# Edits to a minibinder against a bacterial glutathione peroxidase

The target was a bacterial glutathione peroxidase.

Target sequence: MPTVYDFSAKSLAGEDISLQRFENQVLLIVNTASACGFTPQYKGLQELYADLSPRGFAVLGFPCNQFGAQEPGDAKQIAEFCETKYAVTFPMFAKIDVNGSNAHPLYEHLKREKSSLLGPSIKWNFTKFLVDRSGKVVARHAPTARPEGLRKEIEALL

Starting binder: MKKKDIKKIQKKFRKILKDFNKLSKTYYDIIVKYGLDAKDDENAREIDEIFEYLFDIKSKMWEFIKKN

Here is the predicted structure of the unmutated complex.
Amino acid sequence: MPTVYDFSAKSLAGEDISLQRFENQVLLIVNTASACGFTPQYKGLQELYADLSPRGFAVLGFPCNQFGAQEPGDAKQIAEFCETKYAVTFPMFAKIDVNGSNAHPLYEHLKREKSSLLGPSIKWNFTKFLVDRSGKVVARHAPTARPEGLRKEIEALL
Amino acid sequence: MKKKDIKKIQKKFRKILKDFNKLSKTYYDIIVKYGLDAKDDENAREIDEIFEYLFDIKSKMWEFIKKN
């Protein structure tokens, strides 16, 4: 059965990264945007990562421009925004599509494993997928879910 | 439909999407300020459910804007 470890994605620097490097870590995979009403979630995401990463937790951020064109910048602009506005230190990846014929294979897998109330498609920026230490997708959370509100659920998987 | 009329609808959709973005920020600031989650607060649960439909509508409006 496939896990998230069967997939690779490019970093913001353009390096092809196998997700197997995150083996035995709990992962929170999030599609992100810089000009969204939910963009302040970067603060909560960074706080979770900083606090829980020593216990085997990571946030994987995937910039996406498909929802209102709210992530128009290139990799350099995205990296600068994340660093200067929110001091992000968790892994950020190159901008991808999450829906449609050009959707990244990782997101096709995530959507197959966990649907929202209104179907599998990603509905907006800051949709969250929780992955256990074996690489299995165990939960999907809506854009309205606070990162801080996921702490107990994440800790239970650590 | 005439192109100029399509553009009028697109302008209205963009304004609505801008207001949805403001609503999202307002709601998020509130739930952060008080530490609210849908599992613990009745109003947060109701608003979260409304947002599920709003996200779907927002996506459809955006798709219409993009293709024209």

All structures and binding outcomes described here were computed rather than measured.

1. For Y28Q, I31L and K39S, the model predicted impaired binding relative to the starting design, which remained the current lead. Binder Y28, in the first helix, had rested against target F38, P40, Q41, R146 and P147, with I31 also meeting R146. The variant could not be placed reliably. Losing the broad aromatic ring was a plausible cause, although the edits were not separated.

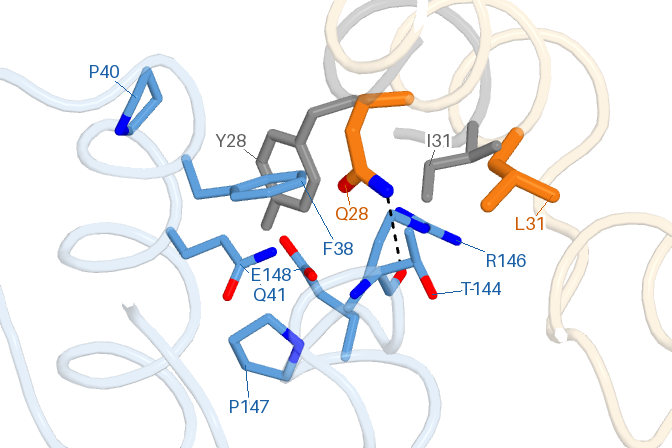
Y28Q and I31L near target F38, P40 and R146, with old side chains gray, new ones orange and target residues blue. Here and below, any dashes link polar atoms that lie close in one sampled model; the text counts only contacts that most of the models share.

2. In this binder, K25A, Y27L and S59E were predicted to reduce binding. Binder A25 still met target G37, but L27 only grazed target T144, where the tyrosine had packed. In the second helix, E59 lost the serine's hydrogen bond to the backbone of target K123. Either loss may have outweighed a new contact between binder E52 and target L117.

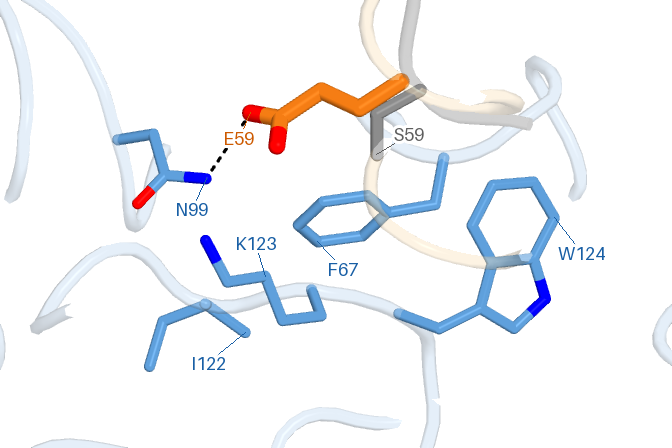
S59E beside target F67, K123 and W124.

3. After Y28L and L36Q, the binder was expected to hold the target far more loosely than the current lead. No dependable pose emerged. Binder L36, in the loop, had bonded to target R146 through its backbone, which glutamine could in principle also do, so suspicion fell more on the loss of the Y28 ring.

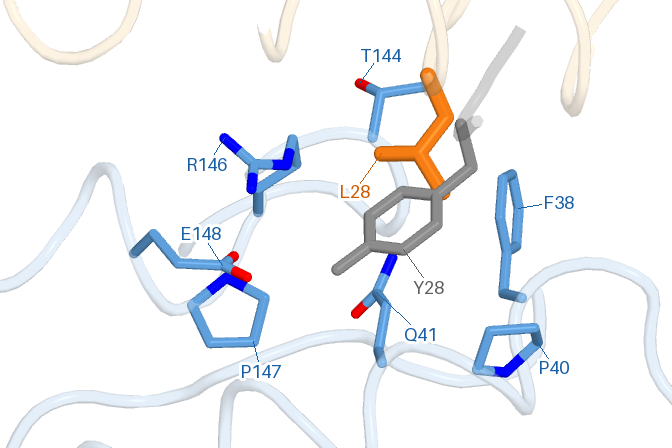
Y28L among target F38, P40, Q41 and R146.

4. With N21D, S24A and Y27K, the computed outcome was worse. Binder N21 had packed against target C36 and hydrogen-bonded to Q70 and the G37 backbone. Aspartate, which lacks the amide's hydrogen-bond donor, kept none of these interactions intact. Binder A24 still met target F38, and K27 bonded to target T144, but binder D48 lost its own bond to that threonine.

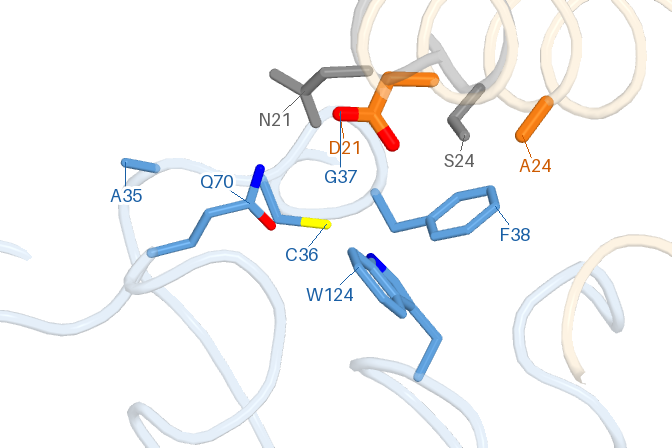
N21D and S24A near target C36, G37, F38 and Q70.

5. The variant carrying V32D and Y53F outperformed the current lead in the predictions and replaced it. Binder F53 lay against target L118 as the tyrosine had, and binder W62 gained contact with target F67. D32 had less contact with target R146 than the valine, but a negative charge near that arginine may have helped at longer range.

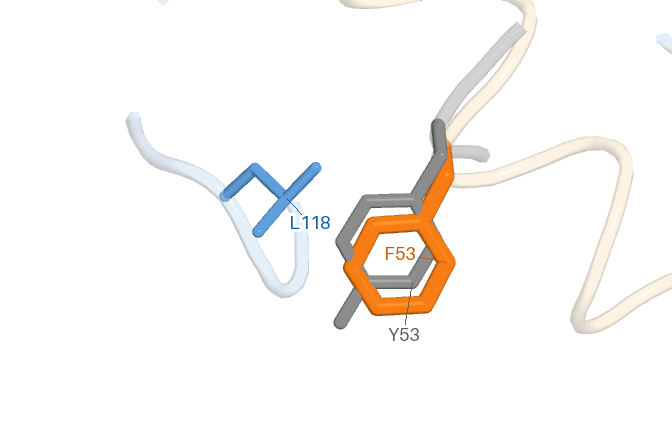
Y53F beside target L118.

6. For S24N, D32V and A44V, the model indicated impaired binding. Binder N24 kept the contact with target F38, and position 44 made no persistent target contact with either side chain. V32 restored packing against target R146, so the contacts offered no explanation, though the result was consistent with a preference for aspartate there.

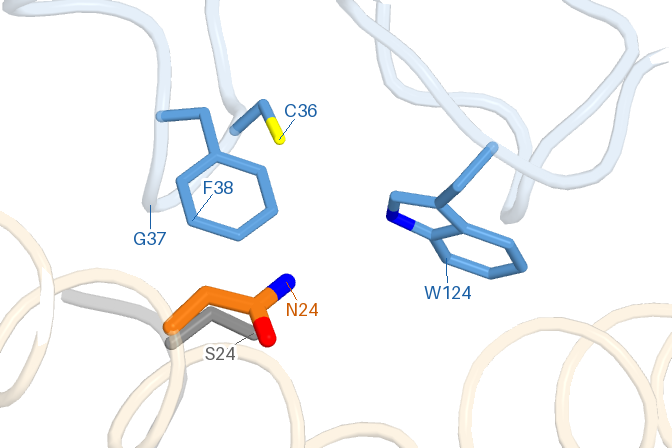
S24N near target G37, F38 and W124.

7. Together, N21L and D56Q reduced predicted binding. Leucine could not form the hydrogen bonds of binder N21 and only brushed target C36, G37 and Q70. Binder Q56 stayed against target L118 and K123 but, being neutral, gave up the salt bridge to the lysine. Both edits removed polar interactions, and either could have been responsible.

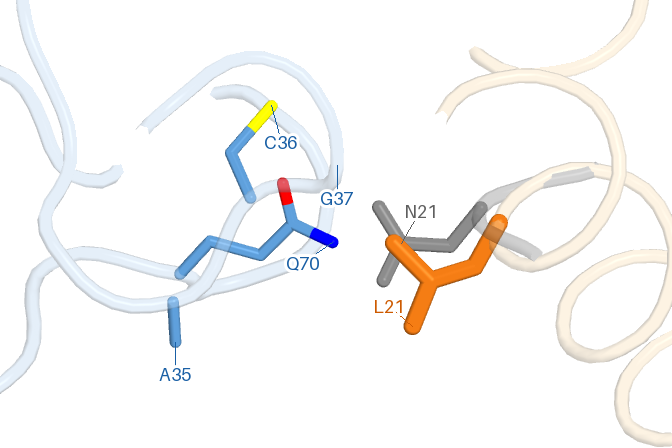
N21L near target C36, G37 and Q70.

8. After G35Q, E52F and W62N, the modelled binder held on far more loosely than the current lead. Binder W62 had covered target F67, G68 and A69 and bonded to the Q66 backbone, whereas the small asparagine scarcely reached this loop. Binder Q35 lost the glycine's backbone bond to target R146. New packing of binder F52 on target L117 and L118 apparently could not compensate.

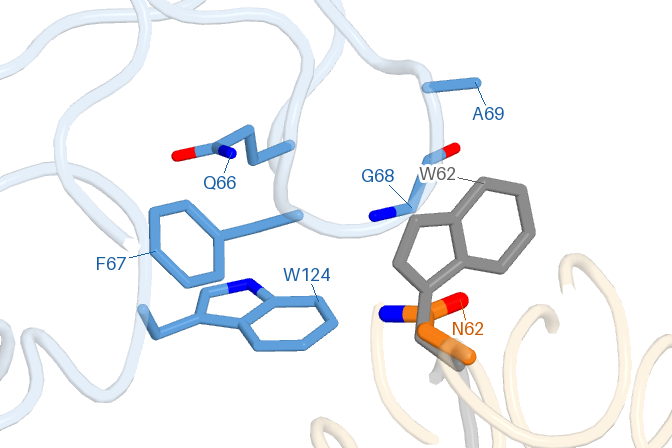
W62N beside target Q66, F67, G68 and A69.

9. With N21R, F51L and F55L, the prediction was much worse, and the binding pose became uncertain. Binder F51 had touched target F38 and T144, while F55 had sat among target F38, K123, W124, P143 and T144. Shrinking both rings probably left this hydrophobic patch underfilled, though the arginine may also have disrupted the hydrogen bonds at binder position 21.

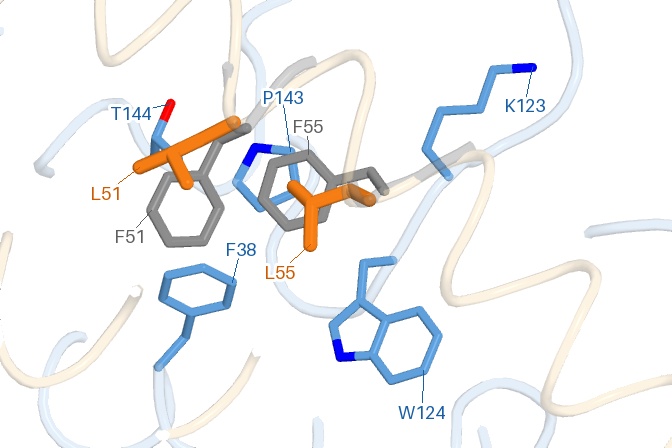
F55L and F51L near target F38, W124, P143 and T144.

10. Assessed computationally, the variant with R14K, S24N and K58A far outperformed the current lead and took its place. Binder N24 reached target G37 as well as F38, while position 14 remained without lasting contact. Binder A58 still touched target W124, which binder F20 now also met, and binder F51 lost contact with target F38. Removing a long, charged lysine may have eased the fit around the tryptophan. No edit could be credited alone, and S24N had also appeared in the weaker variant 6.

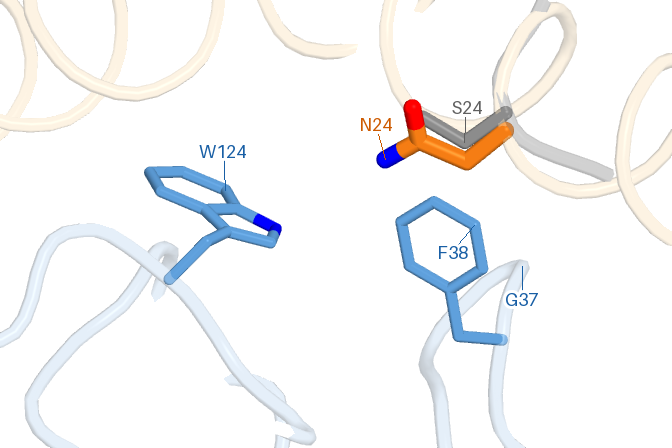
S24N beside target G37, F38 and W124.

11. For Y28L, L36E and A58F, the model predicted impaired binding. Binder L28 retained target F38, P40 and Q41 but fell short of R146 and P147. In the binder loop, E36 lost the backbone bond to target R146 and D37 lost its salt bridge, although binder D32 formed one instead. Binder F58 still met target W124. A weakened hold around the arginine was a likely cause.

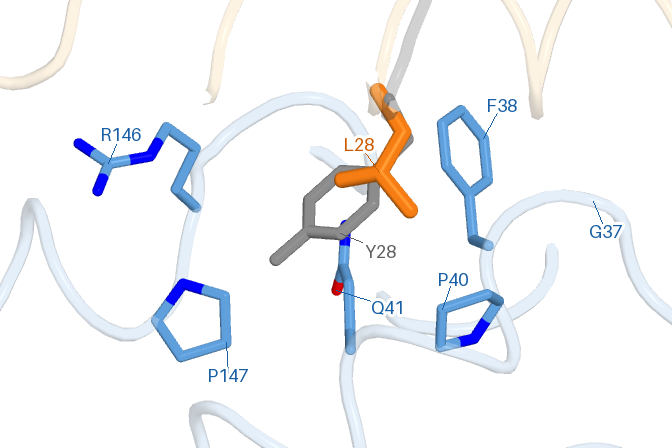
Y28L among target F38, P40, R146 and P147.

12. In this binder, N21L and F51H were predicted to reduce binding sharply. Binder L21 again lacked the hydrogen bonds to target G37 and Q70, and the neighbouring N24 and K25 also lost contact with that glycine. Binder H51 still met target T144, though with a more polar ring. Binder D32 came close to target E148, a potentially repulsive pairing.

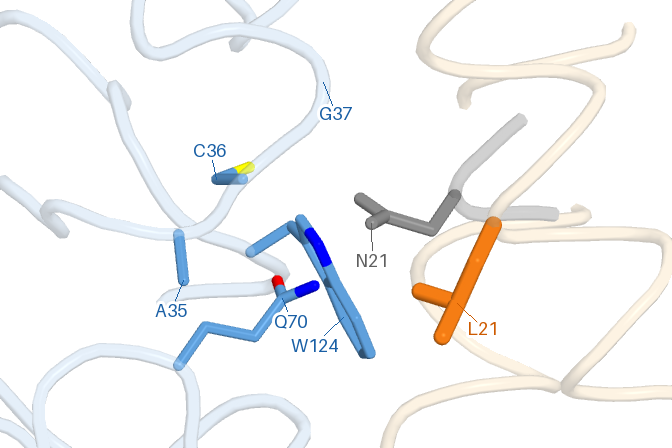
N21L near target C36, G37, Q70 and W124.

13. After I31E, G35D and F55W, the binder was expected to hold the target much more loosely. Binder E31 still packed on target R146, D35 added a salt bridge to it, and W55 extended its contacts to target A142. However, binder Y28, D56 and W62 lost packing against target R146, K123 and F67, respectively. The bulkier tryptophan may have shifted the interface, or the loop may have needed glycine's flexibility.

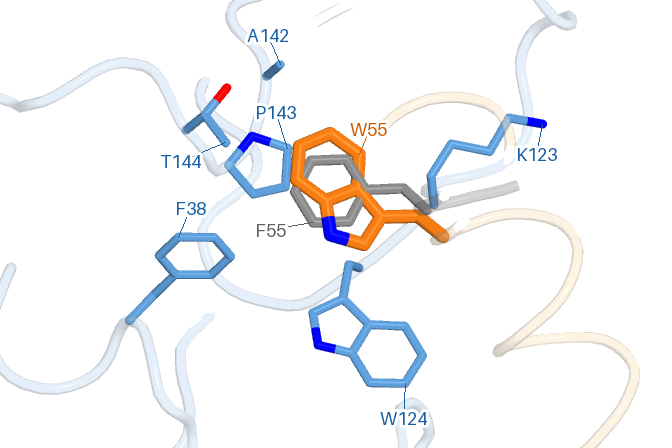
F55W among target F38, K123, W124, A142 and P143.

14. With L36I and A58S, the computed outcome was about equivalent, and the current lead was retained. Binder I36 preserved the bond to target R146, as suited an interaction made by the backbone. Binder S58 touched target W124 much as alanine had, suggesting that either small side chain could be accommodated.

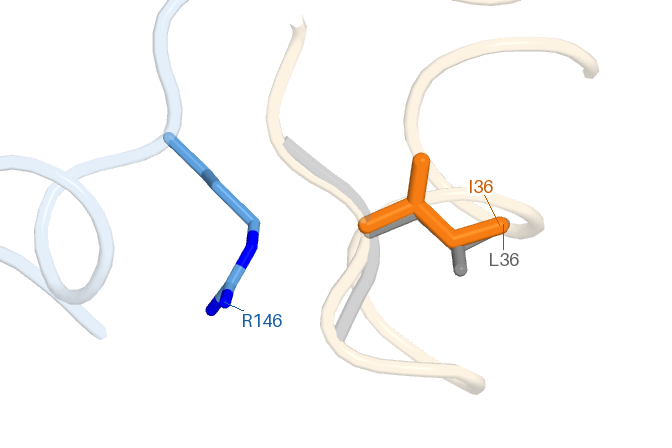
L36I beside target R146.

15. The variant carrying Y28L and A58L underperformed the current lead in the model. Binder L28 again failed to reach target R146 and P147, this time with the loop unedited. Binder L58 stayed against target W124, which also gained contact with binder L17. The repeated loss pointed to position 28, although a cost from enlarging position 58 could not be excluded.

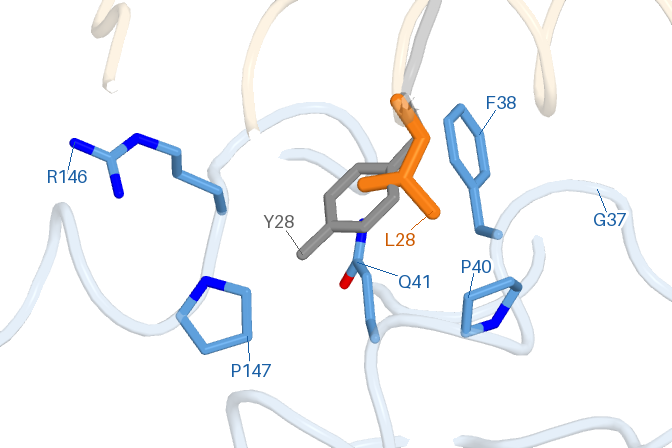
Y28L near target F38, Q41, R146 and P147.

16. For K39L and F55H, the model predicted severely impaired binding and gave no trustworthy pose. In the current lead, binder K39 hydrogen-bonded to the backbone of target G149, which a leucine side chain cannot do. At binder position 55, the smaller, polar histidine was probably a poor match for target F38, W124 and P143.

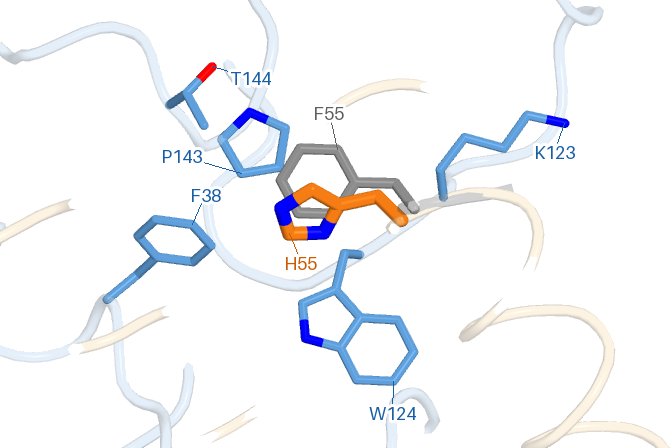
F55H, laid onto the earlier design's pose, among target F38, W124 and P143.

17. Together, F53Y and F55Y reduced predicted binding. Binder Y53 kept the contact with target L118. Y55 retained most of the phenylalanine's neighbours, but its packing on target T144 gave way to a hydrogen bond with that residue's backbone, and binder D56 lost packing against target K123. The new bond may not have repaid the cost of fitting a hydroxyl into this patch.

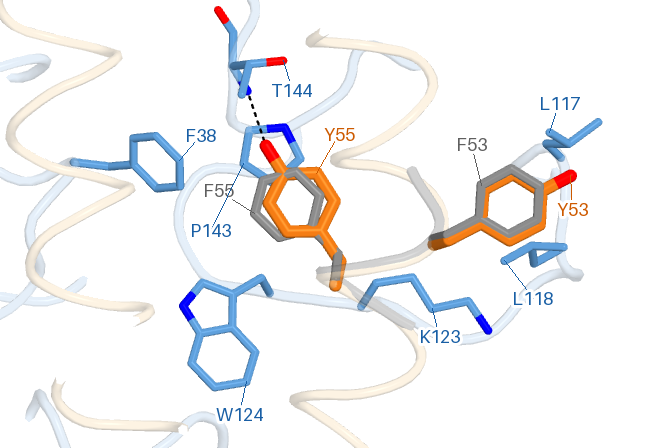
F55Y and F53Y near target F38, L118, K123 and T144.

18. After A44V and F53Y, the binder was predicted to hold on about as tightly as the current lead, which was kept. Binder V44 made no sustained target contact, and Y53 still lay on target L118. Unless the edits offset each other, both were tolerated. This implicated F55Y in the decline of variant 17 and V32D in the gain of variant 5.

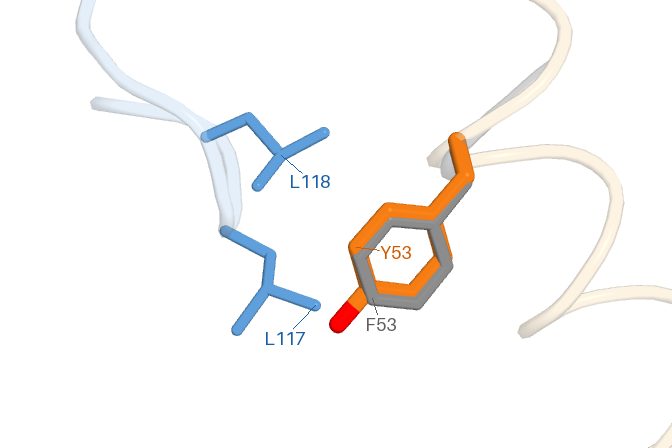
F53Y beside target L117 and L118.

The best design overall was variant 10, which carried R14K, S24N, V32D, Y53F and K58A and was predicted to bind far better than the starting design.

Final binder: MKKKDIKKIQKKFKKILKDFNKLNKTYYDIIDKYGLDAKDDENAREIDEIFEFLFDIASKMWEFIKKN

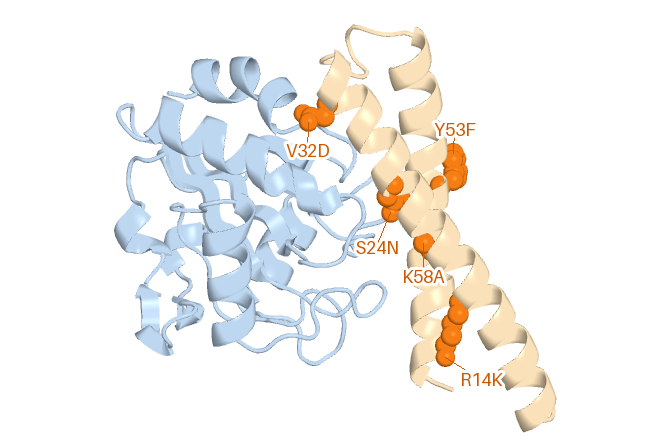
The whole final complex, with the target pale blue, the binder pale orange and side chains that differ from the start as orange spheres.

Because edits always came in groups, the preferences at single positions remained inferences. The predictions favored two aromatic anchors on the binder: Y28, spanning target F38, P40, Q41, R146 and P147, and F55, set among target F38, K123, W124, P143 and T144. Every variant with glutamine or leucine at 28, or with leucine, tryptophan, histidine or tyrosine at 55, fared worse. They likewise favored binder N21, whose amide bonded to target G37 and Q70, over aspartate, leucine or arginine.

Around these positions, the predictions favored keeping binder F51 against target T144, W62 over the target's Q66–A69 loop, and D56 paired with target K123. Target R146 was best served by binder G35, the backbone at 36 and D37, with aspartate nearby at 32. The best design also had asparagine at binder position 24, and a small residue at 58 appeared to suit target W124. Binder positions 44 and 53 tolerated conservative changes. The predictions gave reason to avoid shrinking the aromatic anchors or trading established polar bonds for extra packing or charge elsewhere.